Interviewer: What is the target here?

Designer: Incilarin A, a protein from the abalone genus Haliotis; the chain shown may be only one domain of it. The binder is a nanobody, a single antibody domain that reaches its target mostly through three loops, CDR1 to CDR3.

Target sequence: MKYIVLIEIYIVYLSRAQVFGDCLDEWTSYAGSCYALVDAPETWAGAAEICERFGGYLVEITSSDENDFVKRFVKARGNANVWTGGSDLLSAGHWRWLYSRDIITYFEWASGEPEMVSTDRCIQLWSEKAFSWDDTPCDDENAFVCETGTDGPDIVG

Starting nanobody sequence: QVQLVETGGGLVQPGGSLKLSCAASGSISSFWVMGWYRQAPGKQRELVATMTYTGRINSEDSVKGRFTISRDNAKNTVYLQMNSLKPEDTAVYYCNAARLSSSISEYWGQGTQVTVSS

Interviewer: Where on the target does the nanobody sit, and how solid is the evidence?

Designer: It sits on a greasy patch formed by Leu24, Trp27, Val38, Ile50 and Phe54 of the target, with acidic Asp25 and Glu26 and basic Arg53 close by. Numbers simply count along each chain, so they are not a standard antibody scheme. No binding has been measured: the structures and the effects described here are all computed predictions.

Interviewer: Start with CDR3, and a double mutant: R99S with E106P. Should this pair be avoided?

Designer: Yes, predicted binding drops sharply, so the parent sequence stays as it is. In the parent, the binder's Arg99 forms salt bridges with the target's Asp25 and Glu26, and its Glu106 forms one with the target's Arg53. The mutant has no reliable modelled pose. A likely reason is that neither serine nor proline carries a charge to replace those pairings, though the two replacements can't be judged separately.

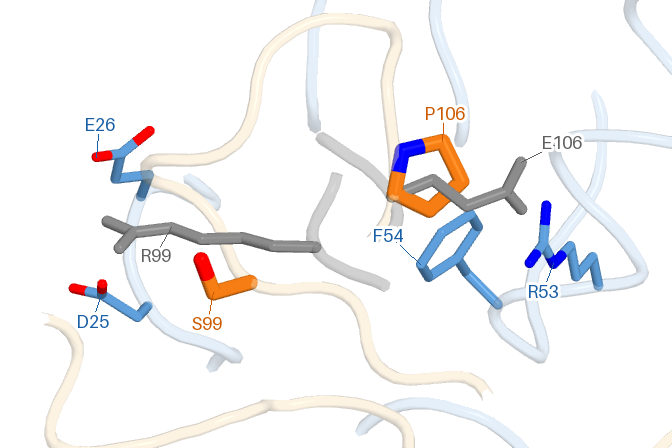
R99S and E106P on the binder, laid onto the parent's pose, with the target's Asp25, Glu26, Arg53 and Phe54; old side chains are gray, new ones orange and target residues blue. These views use one predicted model apiece and draw its polar contacts as dashes; the description keeps to bonds found in a majority of the models.

Interviewer: Next is A98K, also in CDR3. What's the binding verdict?

Designer: Unfavorable: much weaker binding is predicted, and the parent sequence is kept. The binder's Ala98 rests against the target's Phe54. With lysine there, the model no longer settles on a trustworthy pose. Presumably a long, charged side chain is a poor substitute for a small nonpolar one against that aromatic ring.

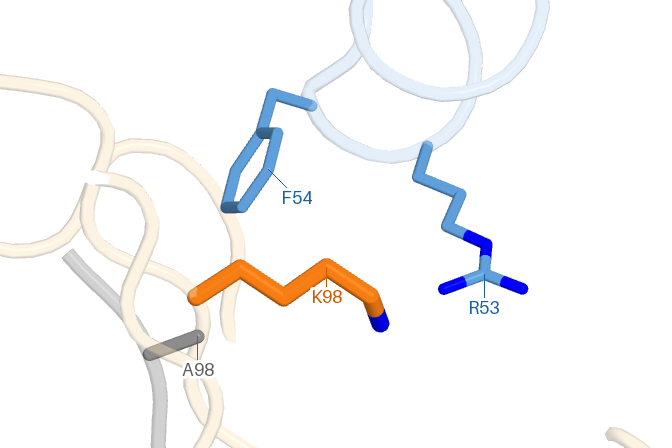
A98K on the binder, beside the target's Arg53 and Phe54.

Interviewer: I'd be grateful to learn whether the W32M, Y53F mutant is expected to keep, gain or lose binding. Those sit in CDR1 and CDR2.

Designer: It is likely to gain binding, and it becomes the new parent sequence. Neither Trp32 nor Tyr53 has a steady contact with the target beforehand. In the new model, Met32 lies against the target's Leu24, Trp27 and Phe54, while Phe53 meets Leu24. The binder's Arg99 loses its salt bridge with Glu26. The gain probably reflects the added nonpolar contact, but the pair shares the credit.

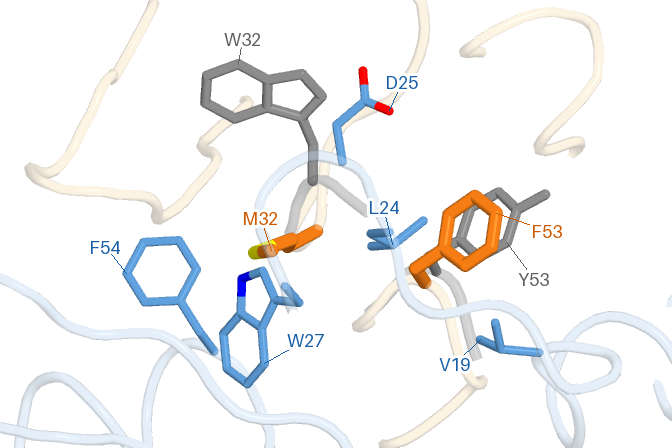
W32M and Y53F on the binder, with the old binder laid onto the new pose, near the target's Val19, Leu24, Asp25, Trp27 and Phe54.

Interviewer: Back to position 98, this time with A98G. How would it change the interaction with the target?

Designer: It would weaken it greatly, by prediction, so the parent sequence stands. Ala98 again starts out against the target's Phe54, and again the mutant yields no dependable pose. Glycine has no side chain to offer the ring, which may be the cause. Taken with A98K, this suggests that both too much and too little side chain are harmful here.

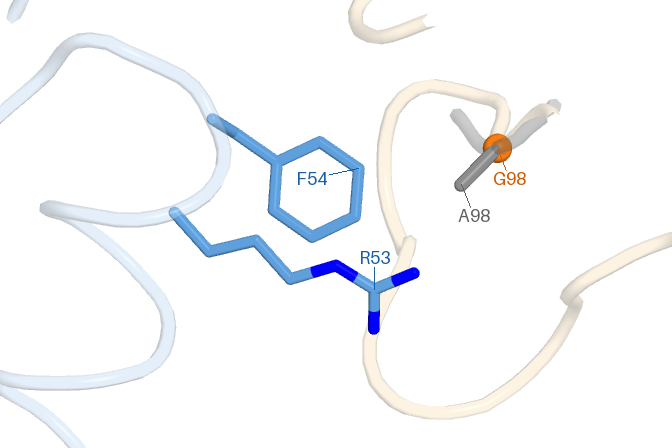
A98G on the binder, laid onto the parent's pose, with the target's Arg53 and Phe54.

Interviewer: M34V is at the end of CDR1. Any binding penalty?

Designer: None; it's a predicted bonus, and M34V is carried forward. Yet neither Met34 nor Val34 steadily touches the target. The modelled pose shifts, and the binder's Thr52 picks up contact with the target's Gly55. The contacts don't really explain the improvement, so its cause stays open.

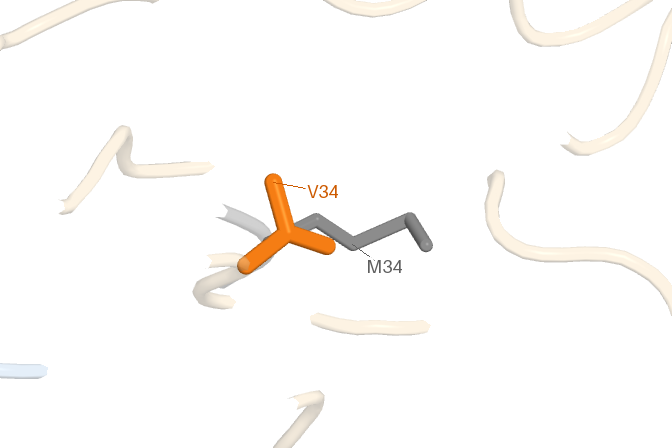
M34V on the binder, with no target residue close enough to be drawn.

Interviewer: And T54S, in CDR2: is binding gained or reduced?

Designer: Reduced, according to the model, and the parent sequence is retained. Thr54 has no steady target contact; Ser54 only grazes the target's Gly152, Pro153 and Asp154. Meanwhile, the binder's Thr52 loses its contact with Gly55. That lost contact may matter more than the faint new ones.

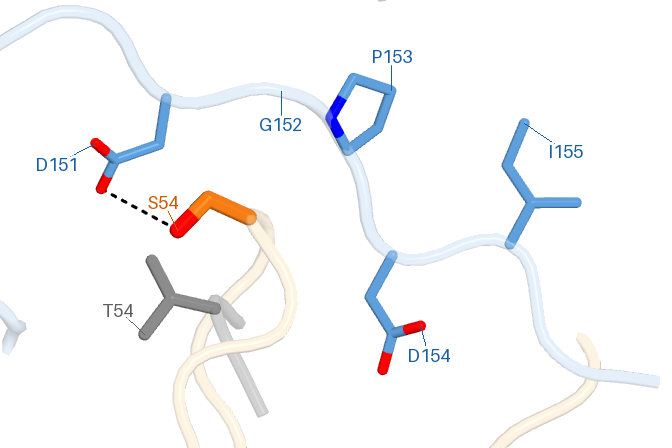
T54S on the binder, near the target's Asp151, Gly152, Pro153, Asp154 and Ile155.

Interviewer: Consider F53Y together with E106Q. Should that mutant be avoided?

Designer: Yes, binding is predicted to drop steeply, so neither replacement is adopted. Tyr53 keeps the contact with the target's Leu24 and even adds a hydrogen bond to Thr148. Gln106 still hydrogen-bonds to the target's Arg53, but the salt bridge made by Glu106 is gone. Loss of that charge pairing is a plausible culprit, though this mutant alone can't prove it.

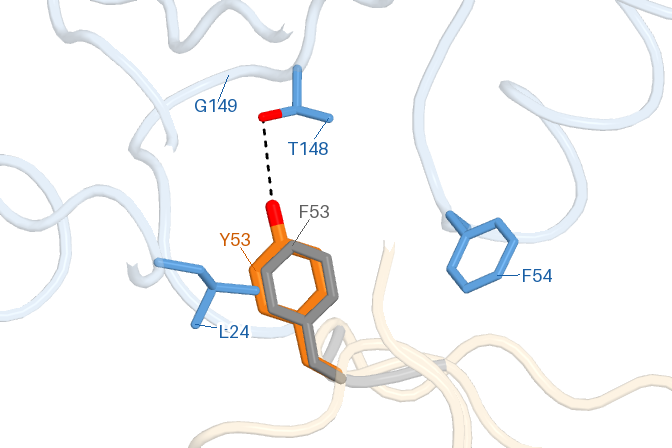
F53Y, made together with E106Q, on the binder, near the target's Leu24, Phe54, Thr148 and Gly149.

Interviewer: What's the verdict on S102W, in CDR3?

Designer: Unfavorable: far weaker binding is expected, and the parent sequence remains. The backbone pairing between binder residue 102 and the target's Asp39 survives, and Trp102 also rests on the target's Arg77. Elsewhere, the binder's Thr52 loses Gly55 and its Ile104 loses Phe54. Perhaps the bulky tryptophan disturbs the fit of its neighbors.

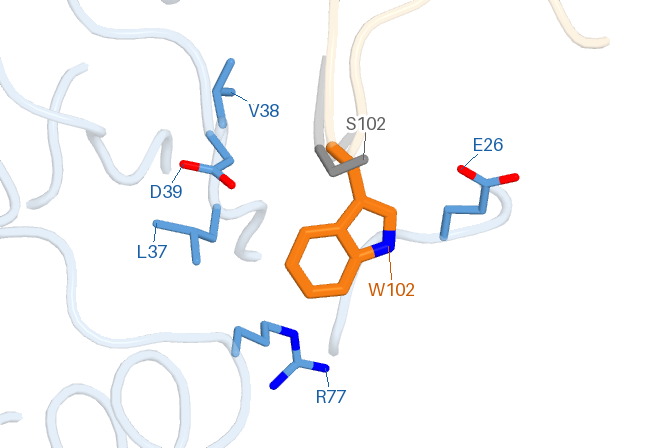
S102W on the binder, near the target's Glu26, Leu37, Val38, Asp39 and Arg77.

Interviewer: Position 54 again, now T54N. Is this mutant expected to keep, gain or lose binding?

Designer: It is likely to gain binding, and Asn54 joins the parent sequence. Where Thr54 had no steady contact, the Asn54 side chain hydrogen-bonds to the backbone of the target's Gly55. The binder's Phe53 also gains contact with Thr148, while its Ile104 gives up Ile50. Asparagine's polar amide probably suits the exposed backbone at Gly55.

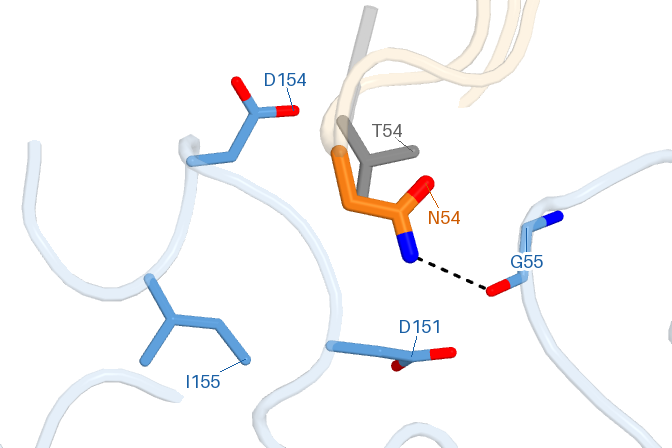
T54N on the binder, near the target's Gly55, Asp151, Asp154 and Ile155.

Interviewer: How would E106L, a single replacement, change the interaction?

Designer: It would weaken it severely, the prediction says, and the parent sequence is unchanged. Glu106 holds the target's Arg53 in a salt bridge; Leu106 leaves the model without a credible pose. Leucine has no charge to pair with arginine, the likeliest explanation. Here position 106 is tested by itself, which strengthens the case for glutamate.

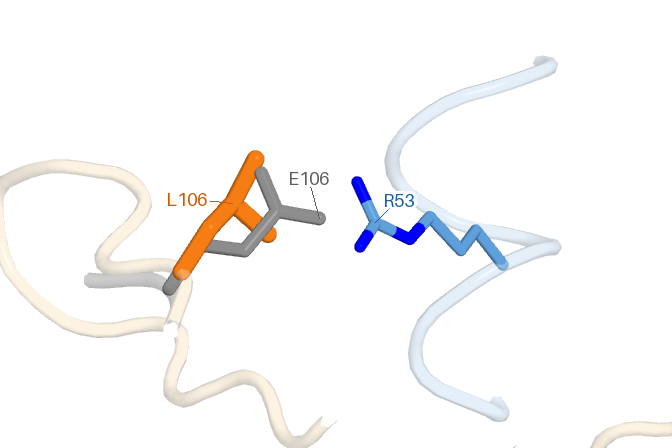
E106L on the binder, laid onto the parent's pose, with the target's Arg53.

Interviewer: L100V trims a side chain in CDR3. Any binding penalty?

Designer: Yes, a large one by prediction, so Leu100 stays. It sits in the greasy patch, against the target's Trp27, Val38, Ile50, Phe54 and Cys146. Val100 keeps the backbone hydrogen bond to Trp27 but loses contact with Ile50 and Cys146. The shorter side chain probably fills the patch less well.

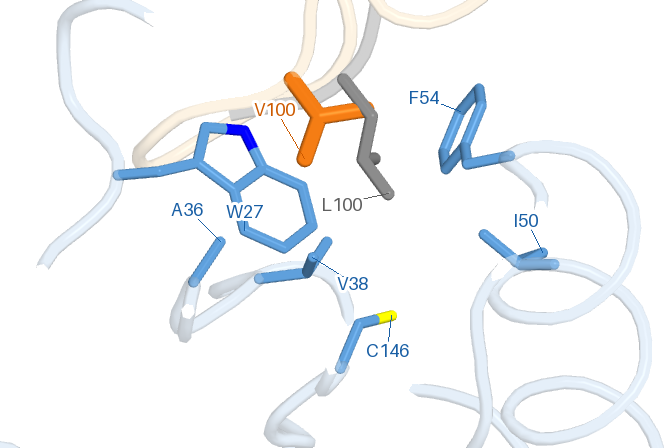
L100V on the binder, near the target's Trp27, Ala36, Val38, Ile50, Phe54 and Cys146.

Interviewer: Is binding gained or reduced with S101G?

Designer: Neither; it's predicted to be about the same, and the parent sequence keeps its serine. Ser101 hydrogen-bonds to the target's Glu26. Gly101 gives that up, leaving only light touches on Glu26, Ala36, Leu37 and Val38. The hydrogen bond therefore seems to contribute little.

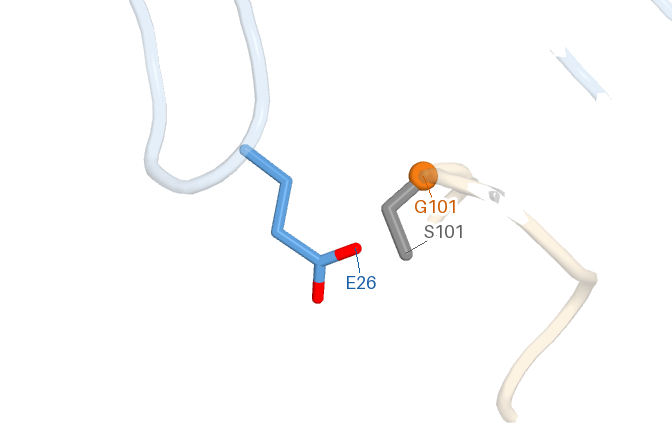
S101G on the binder, beside the target's Glu26.

Interviewer: Should A98P combined with S101D be avoided?

Designer: Yes, predicted binding falls dramatically, and the parent sequence holds. Ala98's contact with Phe54 and Ser101's hydrogen bond to Glu26 both give way to a model with no convincing pose. Asp101 would bring a negative charge towards the target's acidic Glu26, which may hurt, but the share owed to Pro98 is unknown.

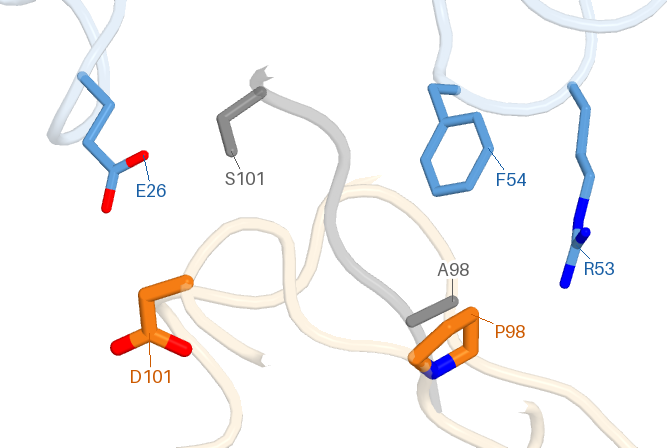
A98P and S101D on the binder, laid onto the parent's pose, with the target's Glu26, Arg53 and Phe54.

Interviewer: What's the verdict on T52Q, in CDR2?

Designer: Indifferent: no real change is predicted, so Thr52 is kept. Gln52 reaches the backbone of the target's Glu52 and Arg53 with new hydrogen bonds and still touches Gly55, but drops Phe54. In addition, the binder's Asn54 loses its hydrogen bond to Gly55, and its Arg56 loses contact with that glycine. Gains and losses appear to cancel.

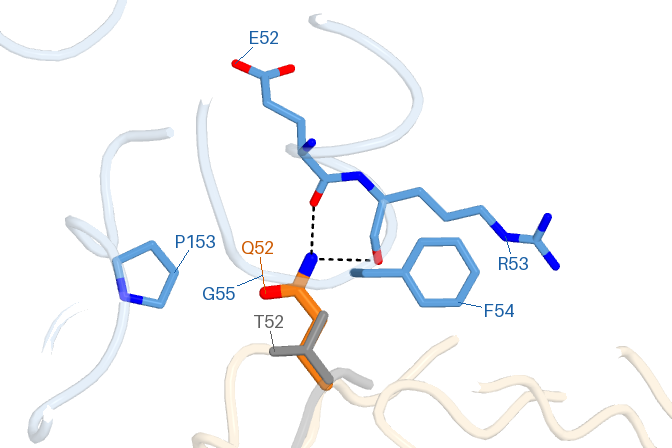
T52Q on the binder, near the target's Glu52, Arg53, Phe54, Gly55 and Pro153.

Interviewer: And the mutant pairing M32I with N54S: is it likely to keep, gain or lose binding?

Designer: It is likely to lose binding, and by a wide margin; the parent sequence stands. Met32 touches the target's Leu24, Trp27 and Phe54, and Asn54 bonds to the backbone of Gly55. The mutant has no pose worth trusting. Isoleucine may not replace methionine's longer, more flexible reach, but the two replacements can't be untangled.

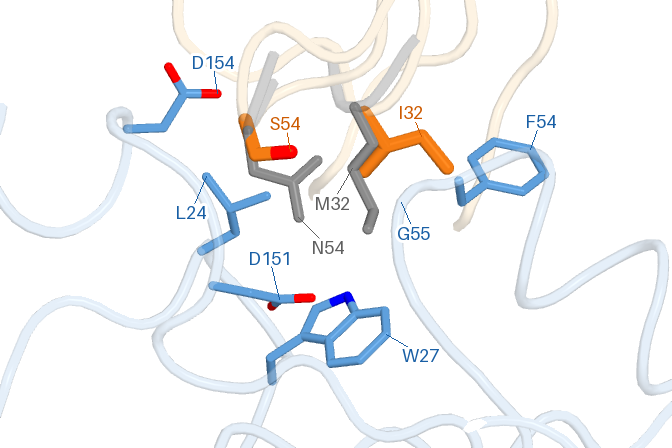
M32I and N54S on the binder, laid onto the parent's pose, with the target's Leu24, Trp27, Phe54, Gly55, Asp151 and Asp154.

Interviewer: So which design comes out on top?

Designer: The one carrying W32M, Y53F, M34V and T54N. It is predicted to be far better than the starting nanobody, with a confidently modelled interface.

Final nanobody sequence: QVQLVETGGGLVQPGGSLKLSCAASGSISSFMVVGWYRQAPGKQRELVATMTFNGRINSEDSVKGRFTISRDNAKNTVYLQMNSLKPEDTAVYYCNAARLSSSISEYWGQGTQVTVSS

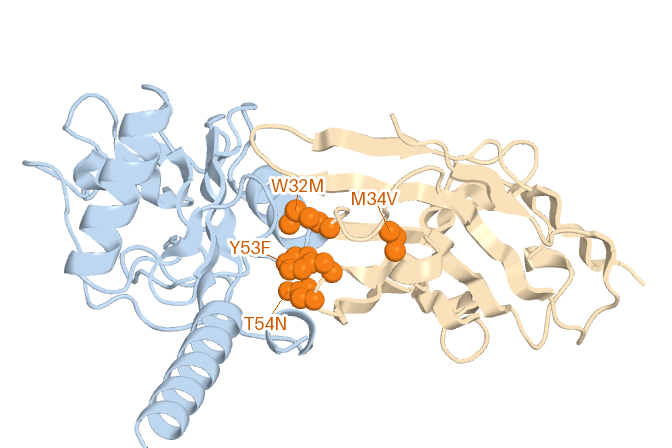
The whole final complex, with the target in pale blue, the binder in pale orange and the side chains that differ from the start as orange spheres.

Interviewer: What, then, does this target want from a binder?

Designer: The predictions favor a nonpolar core with a well-placed charge beside it. Leucine at binder position 100 fills the patch around Trp27 and Ile50, and valine falls short. Alanine at 98 suits Phe54; glycine and lysine each fail there alone. Glutamate at 106 answers Arg53, and leucine can't.

Around that core, asparagine at 54 is favored for reaching Gly55's backbone, ahead of threonine, with serine behind both. Methionine at 32 and phenylalanine at 53 look good against Leu24, but they were only tested in combinations. Valine at 34 helps for reasons the contacts don't show.

Position 52 accepts threonine or glutamine, and 101 accepts serine or glycine; aspartate at 101, near Glu26, is a doubtful choice. At 102, avoid tryptophan's bulk. Arg99 remains uncertain: it was replaced only alongside Glu106, and it has no listed contact in the final model.